User: What surface does this nanobody cover on its target, the pentatricopeptide repeat-containing protein At5g15300-like from Petrosaviidae?

Target: MIRKSRRKREHAEIWPWCRSLRALRQIHGLMVVRGFLSDPSTLRELIFCSAISIPFAMPYALQLFDQIPHPDLFIWNTVIRGAAHTATPLDAVSLFSRMELSGARPNKLTFPFLLRACTKLSSPFLGSQFHSKILKLG

Starting nanobody: EVQLVESGGGLVQPGGSLRLSCAASDYTFSDDVMGWYRQAPGKGREFVAAIPNADLTDYADSVKGRFTISRDNSKNTVYLQMNSLRAEDTAVYYCAANGGYGSLELYWGQGTQVTVSS

Computed backbone of the complex, before any changes:
Amino acid sequence: MIRKSRRKREHAEIWPWCRSLRALRQIHGLMVVRGFLSDPSTLRELIFCSAISIPFAMPYALQLFDQIPHPDLFIWNTVIRGAAHTATPLDAVSLFSRMELSGARPNKLTFPFLLRACTKLSSPFLGSQFHSKILKLG
Amino acid sequence: EVQLVESGGGLVQPGGSLRLSCAASDYTFSDDVMGWYRQAPGKGREFVAAIPNADLTDYADSVKGRFTISRDNSKNTVYLQMNSLRAEDTAVYYCAANGGYGSLELYWGQGTQVTVSS
């Protein structure tokens, strides 16, 4: 317990340095070589850096994402958010379909980025469907 | 595919030194993270050291201050300088690398035996 907490604390300060694709590759590789990928917070940070923080790194994020067997809700919402901000926002809708097929349940944080994607796609039909799903979360 | 070839293992007395090398073939790896693991008989592999780049290194607590990892990207080679060796350092030492571009996989060398014995 203490050794795991020390290892996690010693590396918690590396994430502010994840500001470019080169830094992301180095931090990612360190986490793999160090064996930290079993920690869910490490996967969340890698996905957030690549999908959100670093411009044009969404392909990197999807490559990481596709190797995660059971993504948690934070990871799902983060890749949907990232995809909604690319030049191909339909990818966010596709990711949501994958989320539902996997049995993961969306929450209140899943839909704002899907609605943003619908606006970019000029699709009031999809937007209406997502508004209905938001209401059912009640 | 990356092939990793370790060398420099051997028999050494307690307090002695060895330098391990790991050459990567078929591959320019200047951006890849390299590292060393070791496996004592009957035990699992354990982390020893990692080098994401020349200015950033990471070590297991049990080897800090005694082992130094370094790399020479012009030779596609990573090194492990092992000083003040102890019997507990006896193990097969493996080079490891992450292949980059979102990969969660480690690539492994064949290993080189280090034996610390009187």
């Amino acid at each position: 317990m203490i050794r795991k907490s020390r290892r996690k604390r010693e590396h918690a300060e590396i994430w502010p340095w994840c500001r470019s694709l080169r830094a992301l590759r180095q931090i990612h590789g360190l986490m793999v070589v160090r064996g930290f990928l079993s920690d869910p917070s490490t996967l969340r940070e890698l996905i957030f850096c690549s999908a959100i923080s670093i411009p044009f790194a969404m392909p990197y994020a999807l490559q990481l994402f596709d190797q995660i067997p059971h993504p948690d809700l934070f990871i799902w919402n983060t890749v949907i958010r990232g995809a909604a901000h690319t030049a191909t926002p339909l990818d966010a809708v596709s990711l949501f379909s994958r989320m539902e097929l996997s049995g993961a349940r969306p929450n209140k944080l899943t839909f704002p980025f899907l609605l943003r994607a619908c606006t970019k796609l000029s699709s009031p039909f999809l937007g209406s469907q997502f508004h209905s799903k938001i209401l059912k979360l009640g | 595919e990356v092939q990793l070839v370790e060398s420099g293992g051997g028999l050494v007395q307690p307090g002695g030194s060895l330098r391990l090398s790991c050459a990567a073939s078929d591959y320019t790896f200047s951006d890849d993270v390299m590292g060393w693991y070791r496996q004592a008989p009957g035990k699992g592999r354990e982390f020893v050291a990692a080098i994401p780049n020349a200015d950033l290194t990471d070590y297991a607590d049990s080897v800090k201050g005694r082992f130094t990892i370094s790399r020479d990207n012009s030779k596609n080679t990573v090194y492990l300088q092992m000083n003040s060796l102890r019997a507990e350092d006896t193990a097969v030492y493996y080079c490891a690398a992450n292949g980059g571009y979102g990969s969660l996989e480690l690539y492994w060398g064949q290993g080189t035996q280090v034996t610390v014995s009187s």

Reply: A mostly helical one. With each chain numbered sequentially, the target offers a largely nonpolar strip of G29, L30, V32 and V33, flanked by R22, R25 and R34, which form salt bridges with binder aspartates. The binder's CDR3 reaches over to the target's Q63, L64 and Q67. All structures and binding outcomes here are predictions, with no measurements behind them.

User: Each round changes the incumbent, the best design so far. The binder's L106, in CDR3, rests against the target's V32 and V33. Is it a worse binder after L106E?

Reply: Yes, it is predicted to bind far worse. No reliable bound arrangement emerges, probably because a charged carboxylate is costly to bury against two valines.

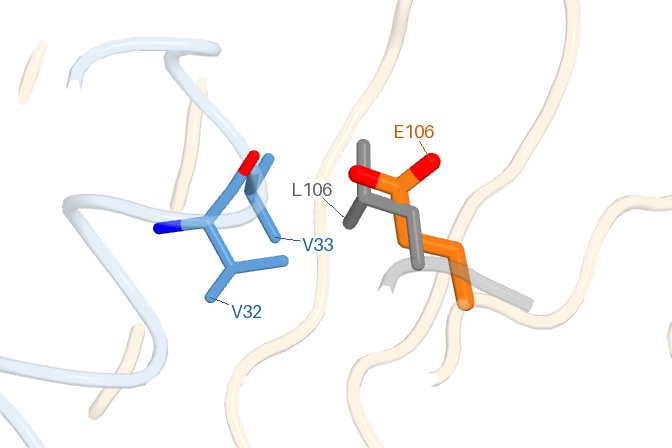
L106E near the target's V32 and V33, with the old side chain gray, the new one orange and target residues blue. Each close-up shows one of several predicted models, with close polar atoms joined by dashes; the text follows the consensus of the predictions, so the two can differ.

User: The binder's S103, also in CDR3, makes a backbone hydrogen bond with the target's H28. Would you keep S103W or drop it?

Reply: Either way; predicted binding hardly shifts, so the incumbent stays. Tryptophan preserves that bond but adds no contact, while the binder's Y101 loses touch with the target's R25. A backbone bond plausibly cares little which side chain is attached.

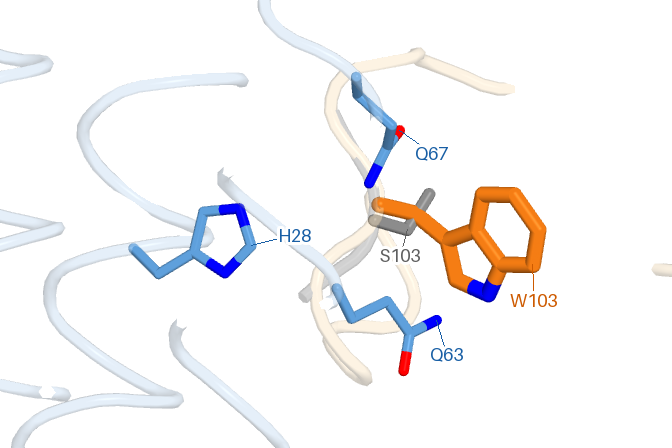
S103W with the target's H28, Q63 and Q67.

User: That CDR3 tyrosine, Y101, lies against the target's R25 and has a backbone hydrogen bond with its Q63. After Y101P, is binding more or less avid?

Reply: Apparently neither; modelled binding looks unchanged. Proline retains the bond to Q63 and gives up R25, suggesting that the aromatic ring contributes little.

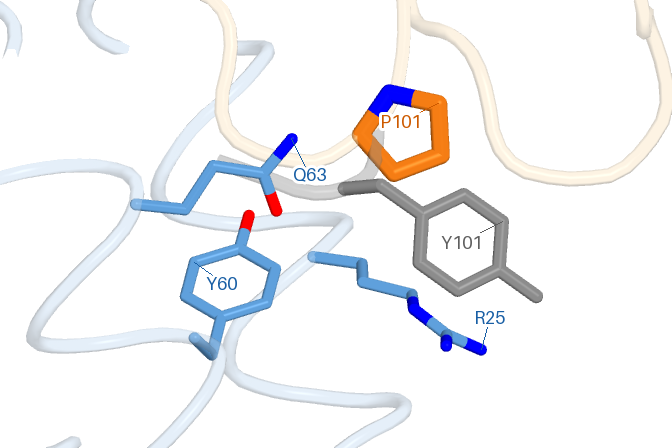
Y101P with the target's R25, Y60 and Q63.

User: The binder's V33, in CDR1, touches the target's Q26, G29, L30 and V33. What happens if we go with V33F?

Reply: Predicted binding gets weaker, and the complex cannot be modelled with confidence. The target's G29 has no side chain, which lets the binder come close to the helix, and a phenyl ring may hold the two apart.

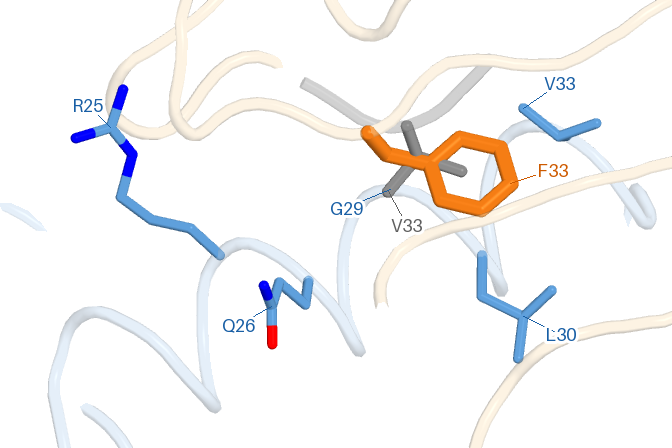
V33F with the target's R25, Q26, G29, L30 and V33.

User: In CDR2, the binder's P52 sits against the target's Q26 and L30. Does P52N make a better or a worse binder?

Reply: A worse one, by prediction. There is no dependable placement to inspect, but a polar amide is likely a poor substitute for proline's hydrocarbon ring beside L30.

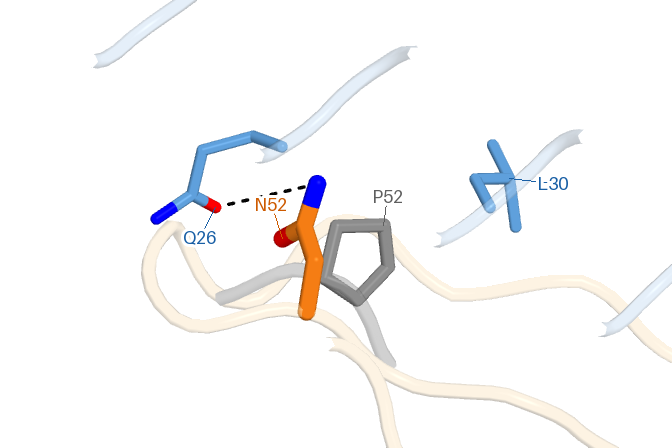
P52N with the target's Q26 and L30.

User: Back to the binder's S103 and its backbone bond with the target's H28. Say whether S103M hurts or helps.

Reply: Neither, in the predictions. Methionine holds the bond and adds contacts with the target's H28, Y60 and Q63, while the binder's Y101 again leaves R25. Gain and loss may cancel, though the tryptophan result suggests that this side chain simply matters little.

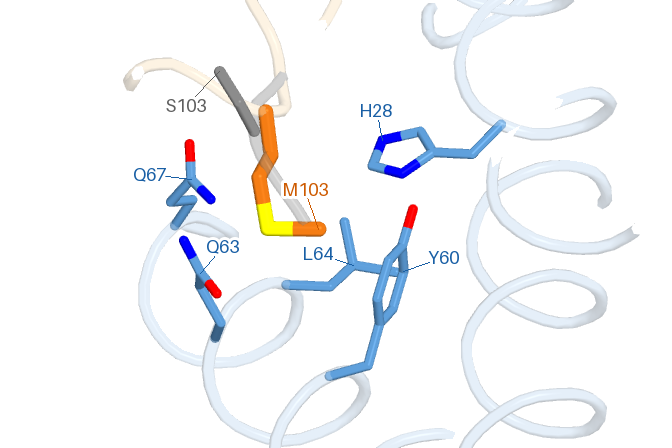
S103M with the target's H28, Y60, Q63, L64 and Q67.

User: The incumbent still has V33 against the target's Q26, G29, L30 and V33. Does it bind worse after V33W?

Reply: Yes, far worse in the computed comparison, with no trustworthy bound structure. Tryptophan is bulkier than phenylalanine and fares worse, as would fit a cramped site.

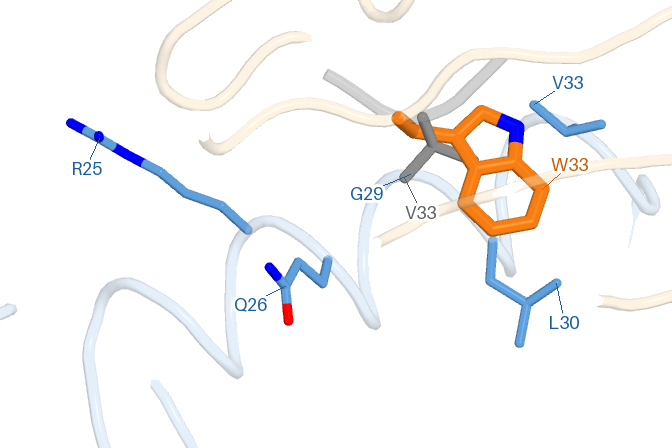
V33W with the target's R25, Q26, G29, L30 and V33.

User: Take that same binder valine, facing the helix around the target's G29. Would you keep V33L or drop it?

Reply: Drop it; predicted binding suffers badly, and the binder finds no convincing position. Even one extra carbon, with the branch farther out, seems too much. Size alone doesn't set the penalty, though, since leucine fares worse than the larger phenylalanine.

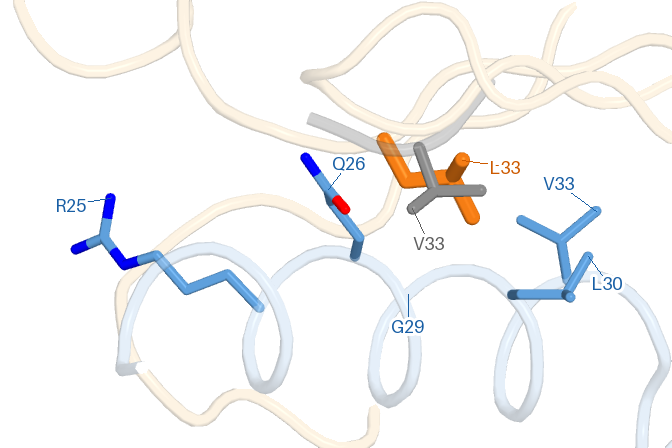
V33L with the target's R25, Q26, G29, L30 and V33.

User: Return to the binder's P52, against the target's Q26 and L30. After P52V, does it bind more or less avidly?

Reply: More avidly, the prediction says, so P52V enters the incumbent. Valine touches the same residues, so the contacts alone don't explain the gain. It stays nonpolar beside L30, unlike asparagine, and may fit better or relax the loop compared with proline.

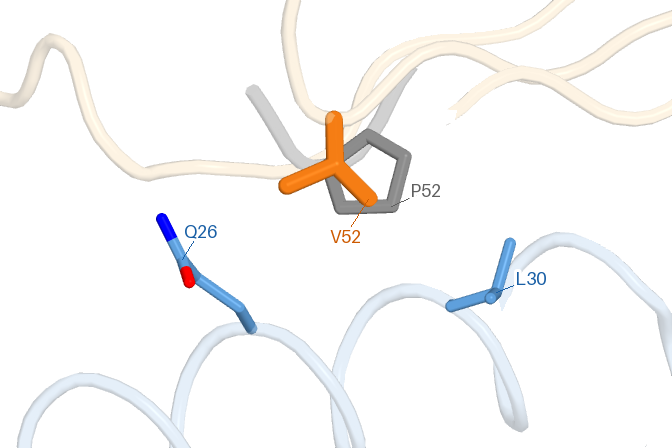
P52V with the target's Q26 and L30.

User: With V52 in place, the binder's L106 still meets the target's V32 and V33. What does L106I do to binding?

Reply: Nothing really; predicted binding is roughly unchanged, and leucine stays. Isoleucine reaches V32 but no longer V33. Set beside the glutamate result, this suggests that nonpolar character matters more here than exact shape.

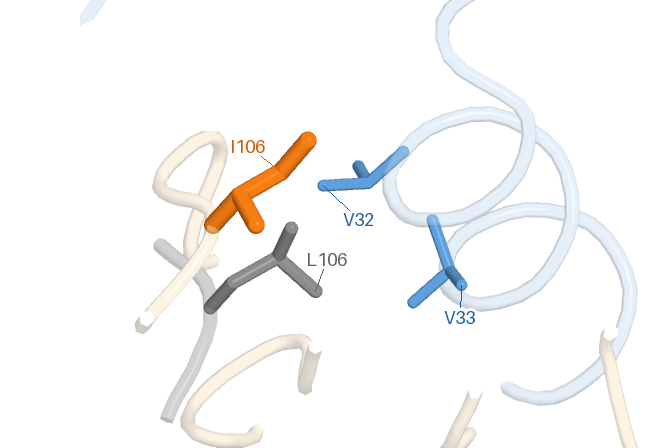
L106I with the target's V32 and V33.

User: The binder's A50, in CDR2, touches the target's V33. Does A50E give a better or a worse binder?

Reply: A much worse binder is predicted, and its placement is too uncertain to read contacts from. The target's R34 is nearby as a possible partner, but glutamate probably forces both bulk and charge into a snug spot against the target's V33.

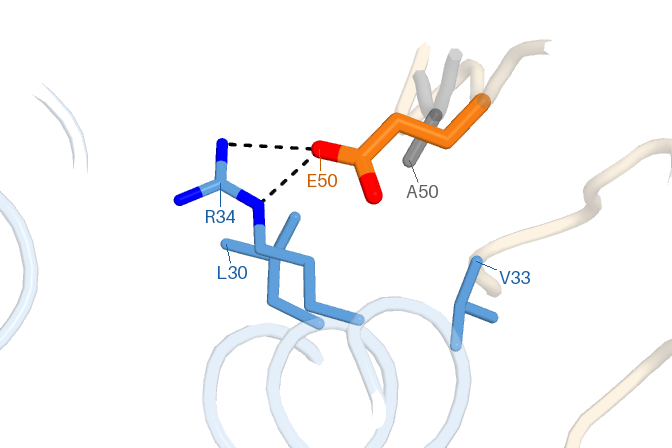
A50E with the target's L30, V33 and R34.

User: In CDR3, the binder's G102 makes a backbone hydrogen bond with the target's Q67. Does G102A hurt or help?

Reply: It helps predicted binding, and joins P52V in the incumbent. The bond persists, and the new methyl group nestles against the target's Y60, Q63 and L64. It likely fills a small hollow and may steady the loop. A salt bridge also appears between the binder's framework D61 and the target's R7, so the gain may not be wholly local.

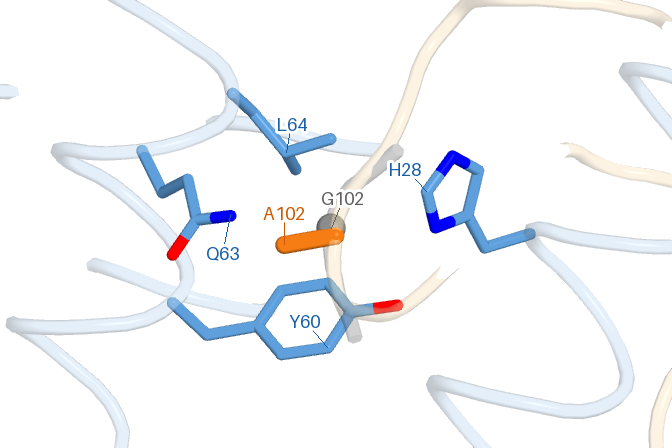
G102A with the target's H28, Y60, Q63 and L64.

User: Nearby, the binder's L104 contacts the target's L37, L43, L64 and Q67, with a backbone hydrogen bond to Q67. Is the binder worse after L104M?

Reply: No, it is expected to bind about the same, so leucine remains. Methionine keeps L37, Q67 and the bond, but trades L43 and L64 for I68, and the binder's A102 also loses L64. This hydrophobic pocket seems to accept either shape.

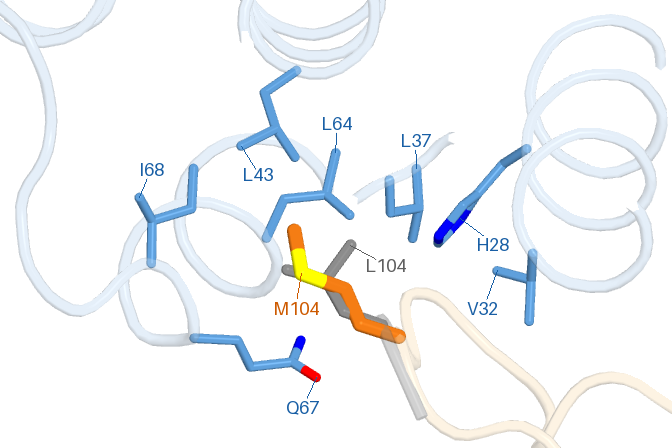
L104M with the target's H28, V32, L37, L43, L64, Q67 and I68.

User: In this incumbent, with V52 and A102, the binder's V33 touches the target's G29, L30 and V33. Would you keep or drop V33L here?

Reply: Drop it; predicted binding again falls steeply, with no credible model of the complex. The changes elsewhere apparently make no room for leucine.

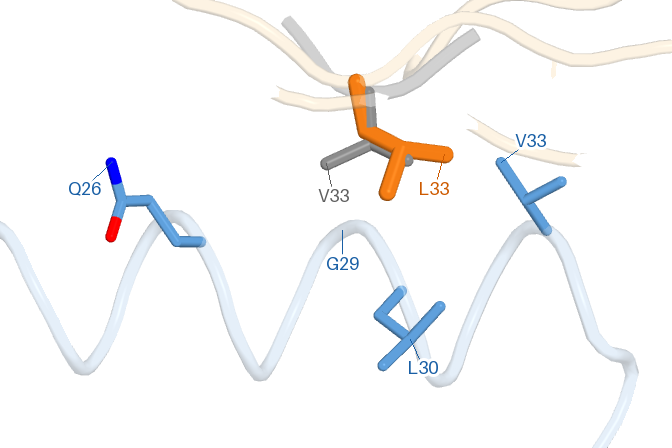
V33L with the target's Q26, G29, L30 and V33.

User: And that binder valine, still against the target's G29, L30 and V33: after V33A, is binding more or less avid?

Reply: More avid, as modelled, so V33A is carried forward. Alanine keeps G29 and V33 but releases L30, which the binder's V52 and L56 now pick up. The smaller side chain probably lets CDR2 settle against the helix, consistent with every larger replacement doing worse. The gain comes despite the binder's D58 moving near the target's E10, a like charge.

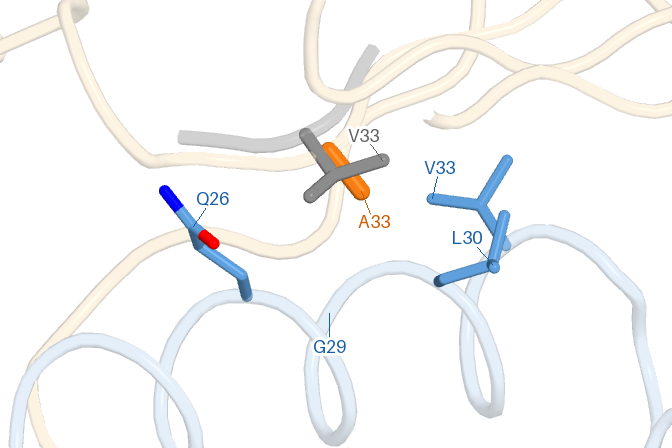
V33A with the target's Q26, G29, L30 and V33.

User: Which design is best overall?

Reply: The one carrying V33A, P52V and G102A. It is predicted to bind far better than the start, although confidence in its interface is only moderate.

Final nanobody: EVQLVESGGGLVQPGGSLRLSCAASDYTFSDDAMGWYRQAPGKGREFVAAIVNADLTDYADSVKGRFTISRDNSKNTVYLQMNSLRAEDTAVYYCAANGGYASLELYWGQGTQVTVSS

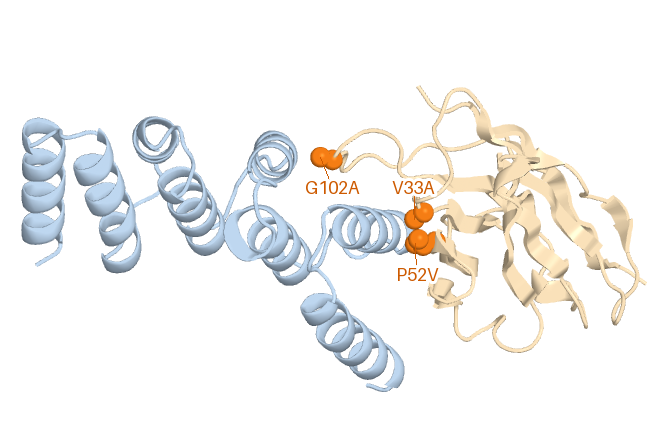
The whole final complex, with the target pale blue, the binder pale orange and the side chains that differ from the start as orange spheres.

User: So what does this target want from a binder?

Reply: The predictions favor a close, nonpolar fit along the helix from the target's G29 to its V33. That means a small side chain at binder position 33, with alanine the best tried, alanine kept at 50, valine at 52 beside the target's L30, and leucine or isoleucine at 106 against its V32.

In CDR3, they favor alanine over glycine at 102, facing the target's Y60, Q63 and L64, and accept leucine or methionine at 104, by its L37. Positions 101 and 103 look tolerant, and backbone hydrogen bonds from binder residues 102 to 104 anchor the loop to the target's Q67 and H28.

Around this core, the binder's D31, D32, D58 and D61 pair with the target's R22, R25, R34 and R6 in the final model, though no round tests those aspartates. What the predictions disfavor is anything larger than valine at binder position 33, polar asparagine at 52, and a glutamate at 50 or 106, where its charge would face the target's valines.